# Mutating a nanobody against YunG

The target is YunG, from Alphaproteobacteria: MMALALNELEGRLKSAWSVETATTWTRDNPALGQCSVTALVVNDLLGGRILKTRVGPNYHFYNLIDDTRIDLTSSQFGGQIAYEDLPASRDDAFGDTTFKQYQALRRALFLETHSAGCCSFPTLG

The starting nanobody, numbered sequentially along its chain rather than by an antibody scheme: QVQLVESGGGLVQAEGSLRLSCLVSGDTEDELSMGWYRQAPGKQREFVARIVLGDIIFYADSVRGRFTISKDNSKKTLYLQMGSLQPEDTAVYYCRLNTNTSYWGQGTQVTVSS

Folding the sequences together gives this model.
């Protein structure tokens, strides 16, 4: 049940990632560079906490939701990585992306939702 | 300004059912997720159920199969149908809406007697 919902969310993220959400985006590796912006938006959508681990010279960001590690950008790597599950704040993740890139991902996900035509309450005005 | 008002809480016997409602007012055109959380006395607030990006539904493991989240856009109302209630479901239940900011309702008490 949770796995199906996460697969759907991952699909929505893959469609939403672009050069506007991380300059490293390519068609062949759309998750590349998207980890911090994605961890922030997943934190908005699902709550929980943000975690980090060292991958080479950089930190990789992901999520802890209901005591389960959730890494929706792991496809950017060519194989398995070691997860240290170090605590991270939203400020830590924002050190790895920009507010403009974060807002771009949120807007892209909203536009996908709006184009599906089903899910916002009508406005009062 | 967005406002959330929960209702439908009360006292119910174990194995009983309740339906919670959350009436949403204000502009929600940039809604990303909405859902239900609960907080029992002396415990941290915990996730119960949410609808993400309009139609992706998540449940906490403790309520899966017993609770159903839904919404009615024409009534601007989010619902939580709670079945097979147990004493450990006793809590204040909060509605949450996430847009560019997070909005919370004031909560509605659910008490399940054994």
């Amino acid at each position: 049940m949770m796995a199906l919902a996460l697969n759907e969310l991952e699909g929505r993220l893959k469609s939403a990632w672009s050069v506007e959400t991380a300059t490293t985006w390519t068609r062949d590796n759309p998750a590349l560079g998207q980890c911090s912006v994605t961890a922030l938006v997943v934190n908005d959508l699902l709550g929980g906490r943000i975690l980090k681990t060292r991958v080479g010279p950089n930190y990789h960001f992901y999520n802890l939701i209901d005591d389960t590690r959730i890494d929706l950008t792991s496809s950017q790597f060519g194989g398995q990585i070691a997860y240290e599950d170090l605590p991270a704040s939203r400020d830590d993740a924002f050190g790895d992306t920009t507010f403009k890139q974060y807002q771009a991902l949120r807007r892209a996900l909203f536009l996908e939702t709006h184009s599906a035509g089903c899910c916002s309450f009508p406005t009062l005005g | 300004q967005v406002q959330l008002v929960e209702s439908g809480g009360g006292l119910v016997q174990a194995e009983g059912s309740l339906r919670l409602s959350c009436l949403v007012s204000g502009d929600t055109e940039d809604e990303l997720s909405m859902g239900w959380y609960r907080q029992a006395p002396g415990k941290q607030r915990e996730f119960v159920a949410r609808i993400v990006l309009g139609d992706i539904i998540f449940y906490a493991d403790s309520v899966r199969g017993r609770f159903t989240i839904s919404k009615d856009n024409s009534k601007k109302t989010l619902y939580l149908q709670m079945g097979s209630l147990q004493p450990e479901d006793t809590a204040v239940y909060y509605c949450r809406l996430n847009t560019n900011t997070s909005y919370w309702g004031q909560g509605t008490q659910v008490t399940v007697s054994s």

Every structure here, and every gain, loss or tie in binding, is computed rather than measured.

## Design 1: L to Y at position 32, L to G at position 53

Will these CDR1 and CDR2 mutations let the binder engage the target more strongly?

Prediction: No, far less strongly. In the starting design, L32 rests against target L45 and R106, while the L53 side chain meets target R12, L45 and L109. The mutant cannot be placed reliably. Tyrosine may crowd one site while glycine empties the other, but their effects cannot be separated. The starting design remains the parent.

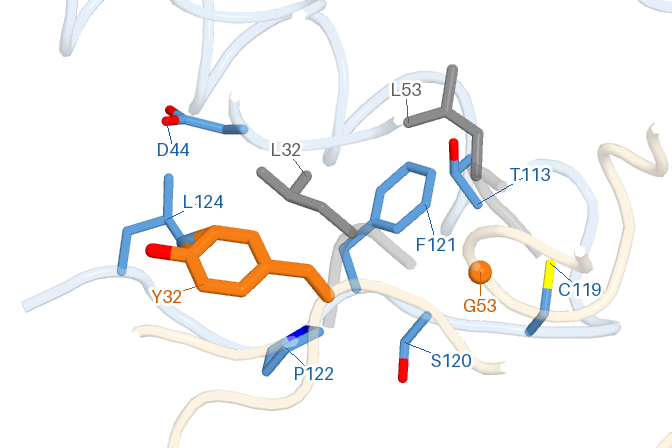
L to Y at 32 and L to G at 53, with old side chains gray, new ones orange and target residues, including D44, T113 and F121, blue. Only one of the repeated predictions is pictured each time, with dashes for its possible hydrogen bonds; the discussion ignores those that don't recur across predictions.

## Design 2: D to E at position 30, R to H at position 50

Does this pair favour binding or disfavour it?

Prediction: Strongly disfavours it. The parent's D30 only grazes target F110, but R50 in CDR2 hydrogen-bonds to the backbone of target L45 and L46. Histidine may be too short to do the same, though the mutant has no dependable pose to confirm this.

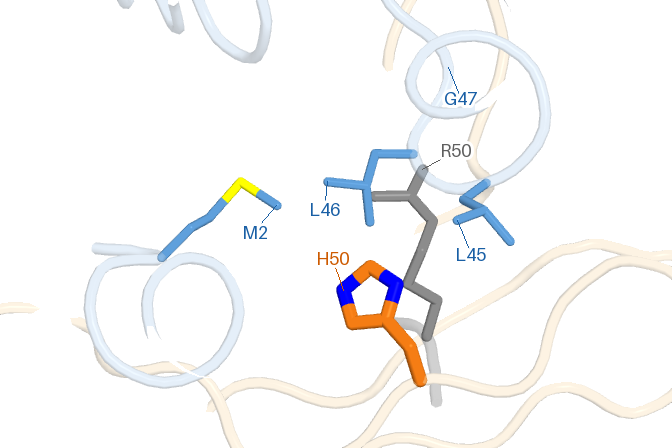
R to H at 50, with target M2, L45, L46 and G47.

## Design 3: D to G at position 55, I to R at position 57

In the computational model, do these CDR2 mutations tighten or loosen the complex?

Prediction: Neither; it holds about as well. Glycine gives up the salt bridge from D55 to target R12, and position 57 skims target A5 with either side chain. The bridge appears dispensable here. The parent stays.

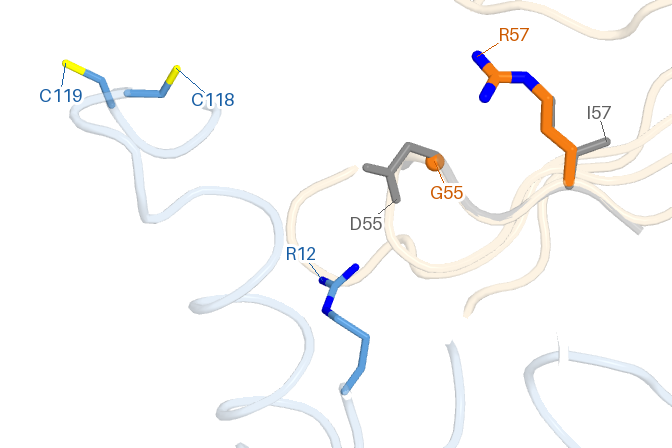
D to G at 55 and I to R at 57, with target R12, C118 and C119.

## Design 4: E to G at position 31, M to I at position 34

Will these CDR1 mutations strengthen the binder's hold?

Prediction: Yes. Glycine sheds the faint contacts of E31 with target S120 and F121, and I34 sits against F121 as methionine did. The gains are nearby: the binder's D30 backbone hydrogen-bonds to target R106, L32 reaches target L109, and S33 bonds to the backbone of target L45. A flexible glycine may let the loop settle, though either mutation could be responsible. This design becomes the parent.

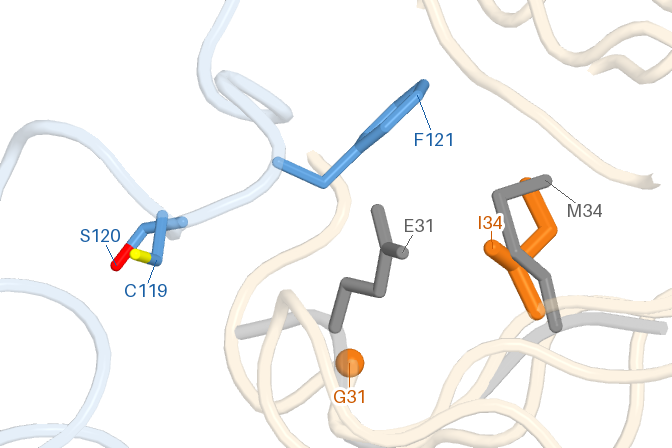
E to G at 31 and M to I at 34, with target C119, S120 and F121.

## Design 5: L to F at position 32, L to P at position 53

Is binding favoured or disfavoured by replacing these leucines?

Prediction: Heavily disfavoured. The parent's L32 nestles among target L45, R106, L109 and F110, and L53 makes a backbone hydrogen bond to target R12. No credible pose emerges for the mutant. Phenylalanine may be too bulky, and proline may distort CDR2.

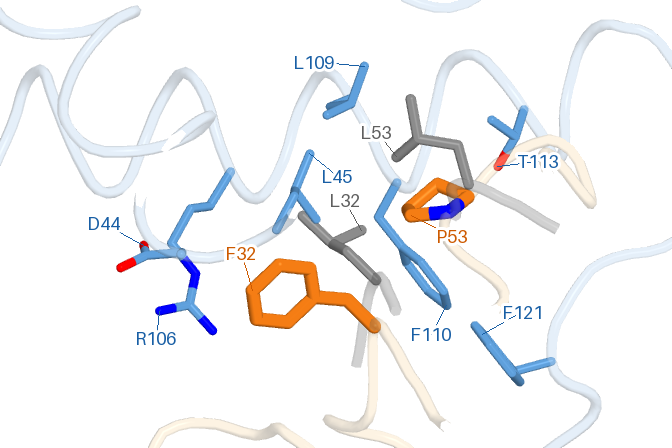
L to F at 32 and L to P at 53, with target L45, R106, L109 and F110.

## Design 6: G to R at position 54, D to Y at position 55

Do these CDR2 neighbours tighten or loosen the modelled complex?

Prediction: They loosen it. R54 reaches target T123, but Y55 only brushes target R12, and the binder's I56, K71 and N98 each lose a contact. Since design 3 tolerates losing the salt bridge, added bulk is the likelier problem.

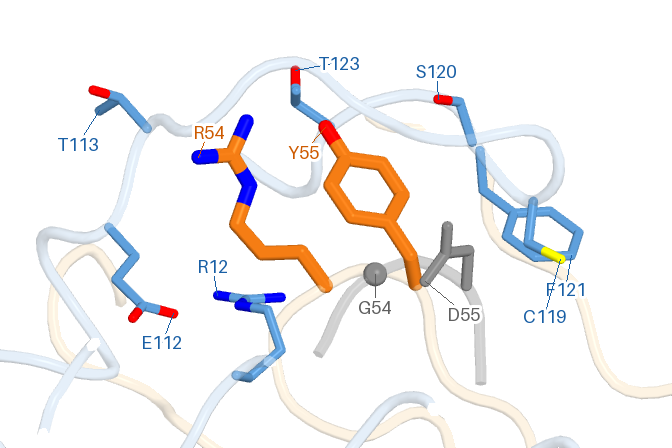
G to R at 54 and D to Y at 55, with target R12, C119 and T123.

## Design 7: S to P at position 33, I to T at position 56

Will this pair help the binder engage the target?

Prediction: No, it engages far less strongly. The parent's S33 bonds to the backbone of target L45, and I56 lies along target A5, L9, E8 and R12. The mutant's placement is uncertain. Proline could kink CDR1, while threonine offers that helix less nonpolar surface.

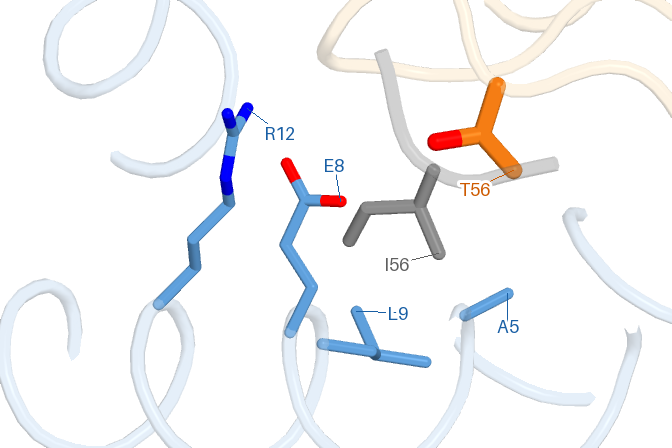
I to T at 56, with target A5, E8, L9 and R12.

## Design 8: S to N at position 33, T to L at position 99

Do these CDR1 and CDR3 mutations favour binding or disfavour it?

Prediction: They disfavour it. N33 keeps the bond to target L45, but L99 loses threonine's backbone bond to target R106. The binder's D30 also lets go of R106, and L32 slips off target L109 and F110. The larger side chains may nudge both loops away from that helix.

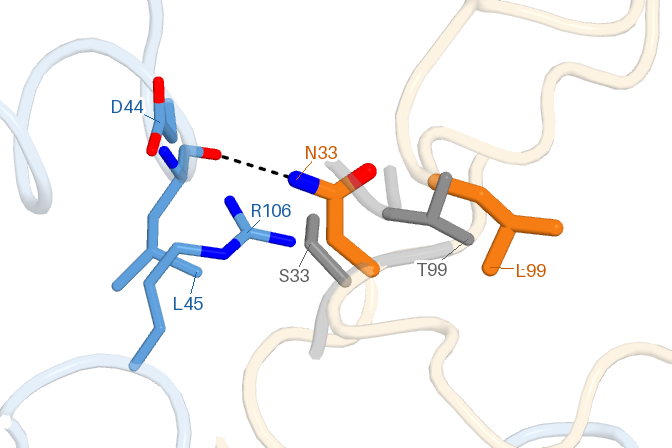
S to N at 33 and T to L at 99, with target D44, L45 and R106.

## Design 9: V to P at position 52, F to Q at position 58

In the model, does this CDR2 pair tighten or loosen the complex?

Prediction: It loosens it greatly. The parent's V52 touches target L45, and F58 covers target A5, L6 and L46. The mutant finds no trustworthy pose. Polar glutamine seems a poor match for that greasy patch, and proline may also strain the backbone.

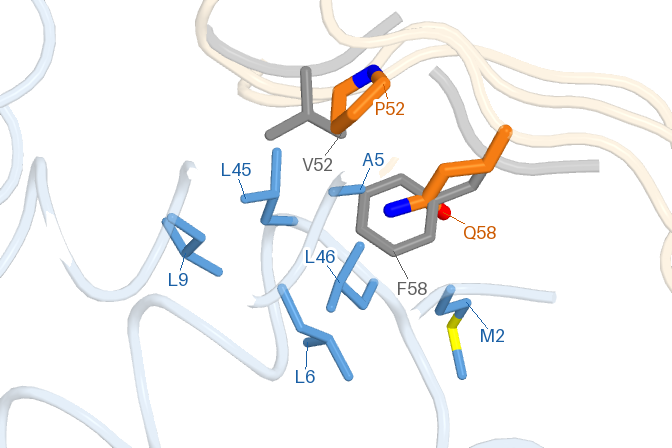
V to P at 52 and F to Q at 58, with target A5, L6, L45 and L46.

## Design 10: N to L at position 98, N to L at position 100

Will two leucines in CDR3 let the binder grip more strongly?

Prediction: No, less strongly. N98 hydrogen-bonds to target R106 and the backbone of target D44. L98 leans on D44 and L45 but makes neither bond, and position 100 stays peripheral. Nonpolar contact apparently does not repay the lost bonds.

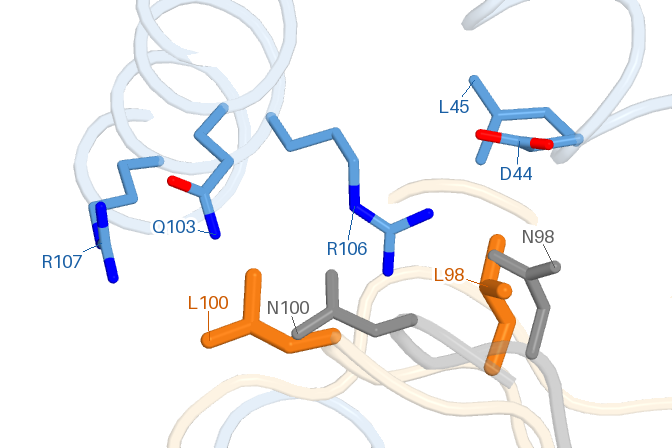
N to L at 98 and 100, with target D44, L45, Q103 and R106.

## Design 11: V to T at position 52, N to R at position 98

Does this pair work for binding or against it?

Prediction: Strongly against it. The model cannot dock the mutant with confidence. Threonine would bring a hydroxyl to valine's nonpolar contact with target L45, and arginine would put a positive charge where N98 bonds to target R106. Either could be costly.

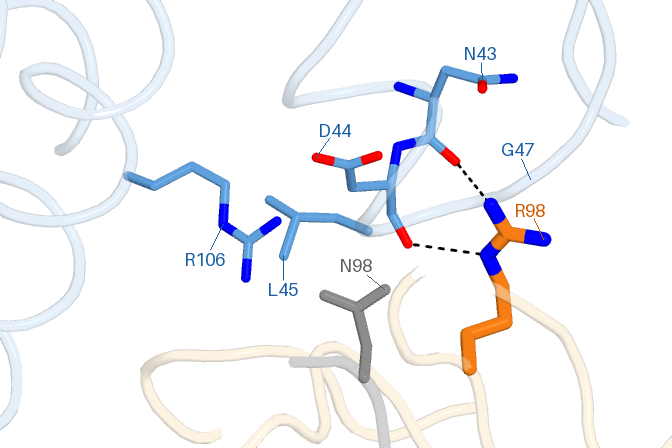
N to R at 98, with target D44, L45 and R106.

## Design 12: E to H at position 29, L to P at position 53

Is the modelled complex tighter or looser with these mutations?

Prediction: Much looser, with no reliable pose. The parent's E29 only skims target F110 and L124, whereas L53 lies against target R12 and L109. Every design that replaces L53 fares badly, which points to this leucine, though it is never mutated alone.

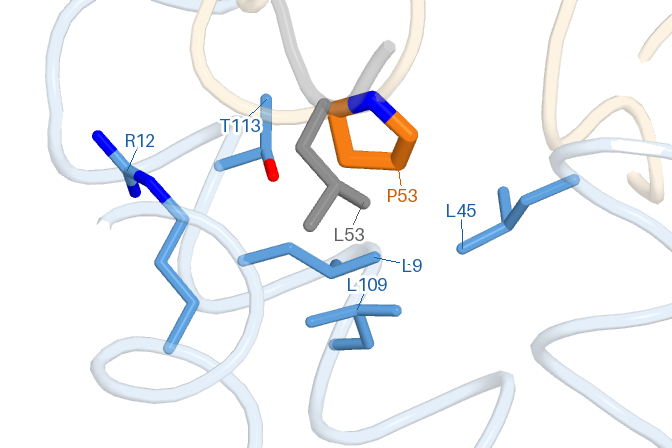
L to P at 53, with target R12, L45, L109 and T113.

## Design 13: R to P at position 50, F to S at position 58

Will these CDR2 mutations let the binder engage more strongly?

Prediction: No, about as strongly. P50 still touches target L46 but lacks arginine's hydrogen bonds, and S58 gives up most of phenylalanine's contact. The binder shifts, so that framework Y37 bonds to the backbone of target L46 and framework F47 meets target I65. These contacts may compensate, so neither original residue looks indispensable. The parent is still design 4.

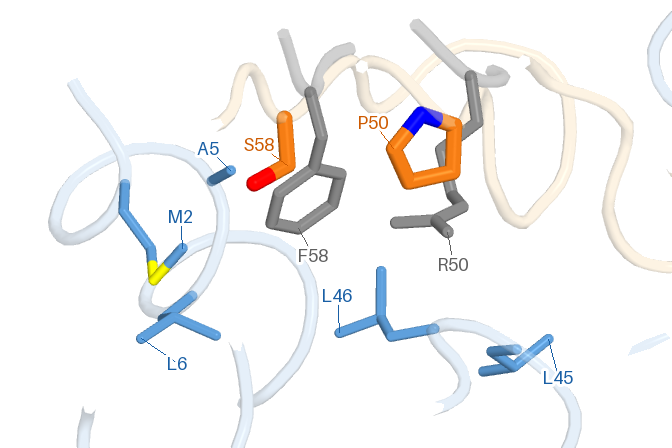
R to P at 50 and F to S at 58, with target A5, L6, L45 and L46.

## Design 14: G to I at position 31, N to L at position 100

Do these nonpolar side chains favour binding or disfavour it?

Prediction: They disfavour it. I31 reaches target L124 and G125, while L100 stays marginal. The binder moves, and D30, L32 and S33 lose the contacts gained in design 4. That fits a preference for glycine at 31, without isolating it.

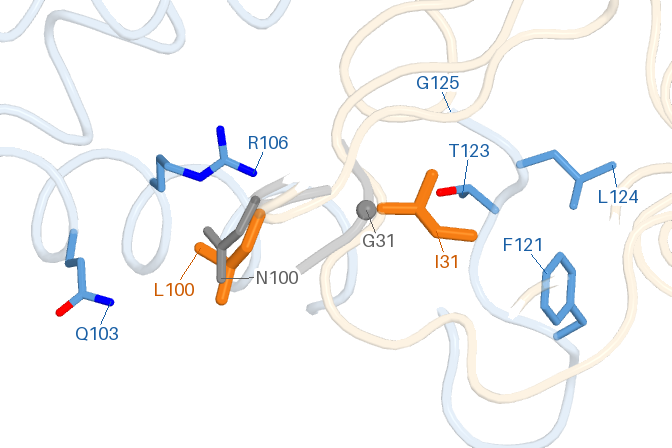
G to I at 31 and N to L at 100, with target R106, L124 and G125.

## Design 15: T to E at position 28, L to H at position 32

In the model, do these CDR1 mutations tighten or loosen the complex?

Prediction: They loosen it. E28 makes fuller contact with target T123, but H32 keeps only target F110, leaving L45, R106 and L109. The binder's N98 also loses its bond to R106. Like tyrosine and phenylalanine, histidine may be the wrong shape for leucine's niche.

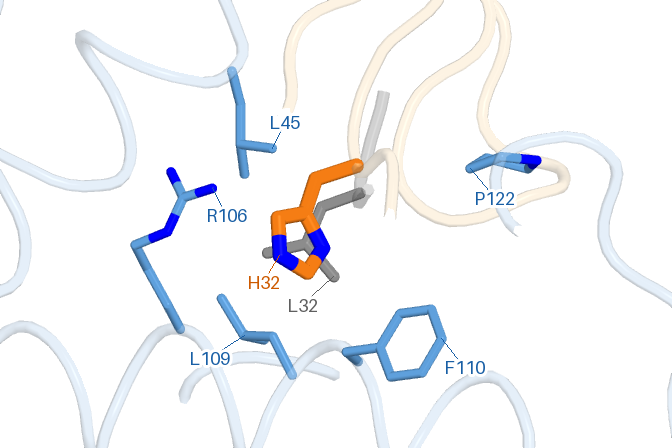
L to H at 32, with target L45, R106, L109 and F110.

## Design 16: D to G at position 30, T to S at position 99

Will these smaller residues let the binder engage the target more strongly?

Prediction: Yes, more strongly. Both positions keep their backbone bonds to target R106. The binder's T28 gains a bond to the backbone of target P122 and E29 settles against target F110, although S33 leaves target L45. Trimming side chains where the backbone does the bonding may ease the fit. This design becomes the parent.

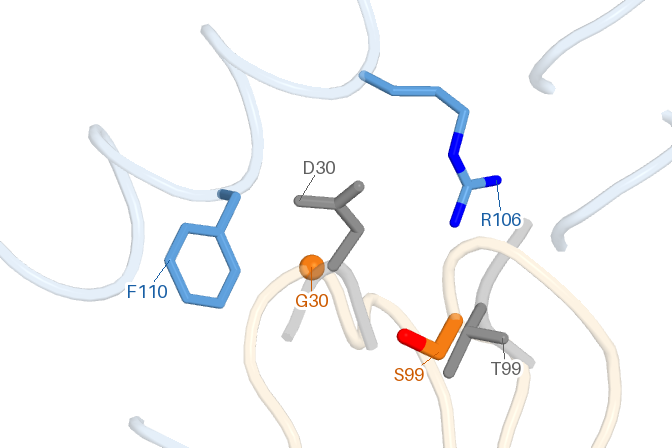
D to G at 30 and T to S at 99, with target R106 and F110.

## Design 17: R to S at position 50, I to Y at position 56

Does this CDR2 pair favour binding or disfavour it?

Prediction: Strongly disfavours it, leaving no convincing pose. Serine is probably too short for arginine's bonds to target L45 and L46, but design 13 manages without them. Suspicion therefore also falls on tyrosine, which may not fit where I56 meets target A5, E8, L9 and R12.

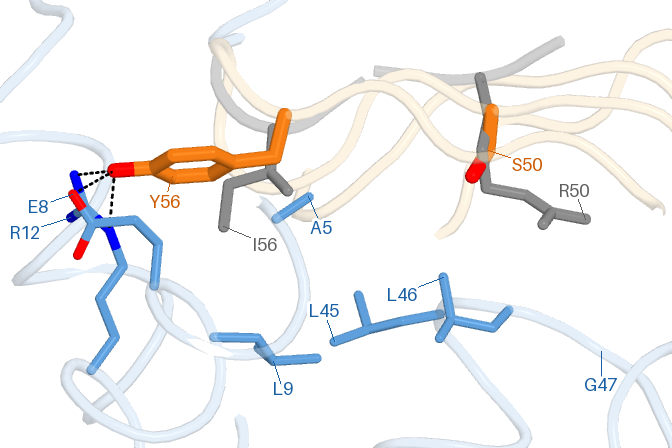
R to S at 50 and I to Y at 56, with target A5, L9, R12 and L46.

## Design 18: D to L at position 55, F to I at position 58

Do these aliphatic replacements tighten or loosen the modelled complex?

Prediction: They loosen it sharply. L55 removes a like-charge pairing with target E8, but also the salt bridge to target R12. I58 keeps target L46 and loses M2, A5 and L6, while the binder's R50, L53 and I56 each shed a contact. A new salt bridge from binder E29 to target R107 does not rescue it. The damage may reflect CDR2 loosening as a whole.

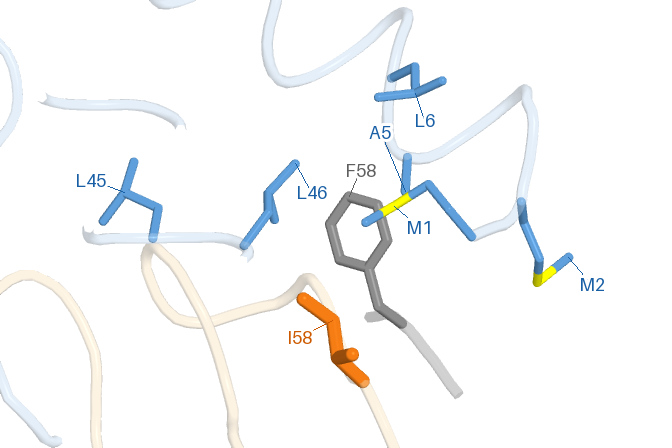
F to I at 58, with target M2, A5, L6 and L46.

## Design 19: I to S at position 51, G to F at position 54

Will these CDR2 mutations give the binder a stronger hold?

Prediction: No, a far weaker one. S51 loses a faint touch on target F121, while F54 spreads across target R12, L109, E112, T113 and C118. The binder shifts, and T28, E29 and L32 lose their contacts with target P122, F110 and L109, respectively. The ring may win its own contacts at the expense of CDR1.

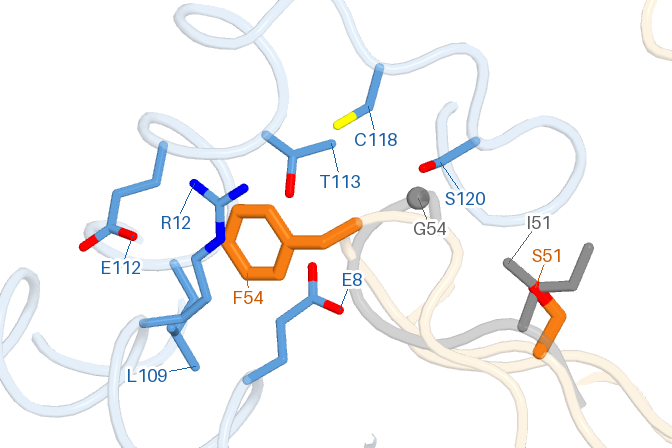
I to S at 51 and G to F at 54, with target R12, L109, T113 and C118.

## What YunG wants from a binder

The best is design 16, which carries E to G at position 31, M to I at position 34, D to G at position 30 and T to S at position 99. It is predicted to bind far better than the start, with a confidently modelled interface.

Its sequence: QVQLVESGGGLVQAEGSLRLSCLVSGDTEGGLSIGWYRQAPGKQREFVARIVLGDIIFYADSVRGRFTISKDNSKKTLYLQMGSLQPEDTAVYYCRLNSNTSYWGQGTQVTVSS

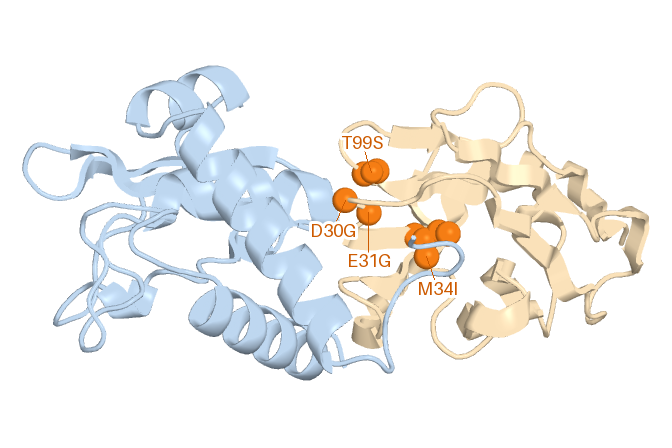
The whole final complex, with the target pale blue, the binder pale orange and the mutated side chains as orange spheres.

Because the mutations come in pairs, preferences at single positions are inferences. The predictions favour a nonpolar core on the target's helices: binder L32, V52 and L53 around target L45, L109 and F110, with binder I56 and F58 along target A5, L6, L9 and L46. Binder I34 meets F121 in the target's C-terminal loop.

Around that core, they favour small residues and well-placed hydrogen bonds. Binder G30 and S99 hold target R106 through their backbones, polar N98 adds another bond to it, and glycine suits positions 31 and 54. Binder R50 bonds to the backbone of target L45 and L46, though a shifted pose does about as well without R50 and F58. The salt bridge from binder D55 appears optional.

The predictions argue against rings at binder position 32, glycine or proline at 53, replacing V52 or I56, leucine or arginine at 98, and bulk at 31, 54, 55 or 99. Both predicted gains come from smaller or similar-sized residues, with new contacts forming at their neighbours.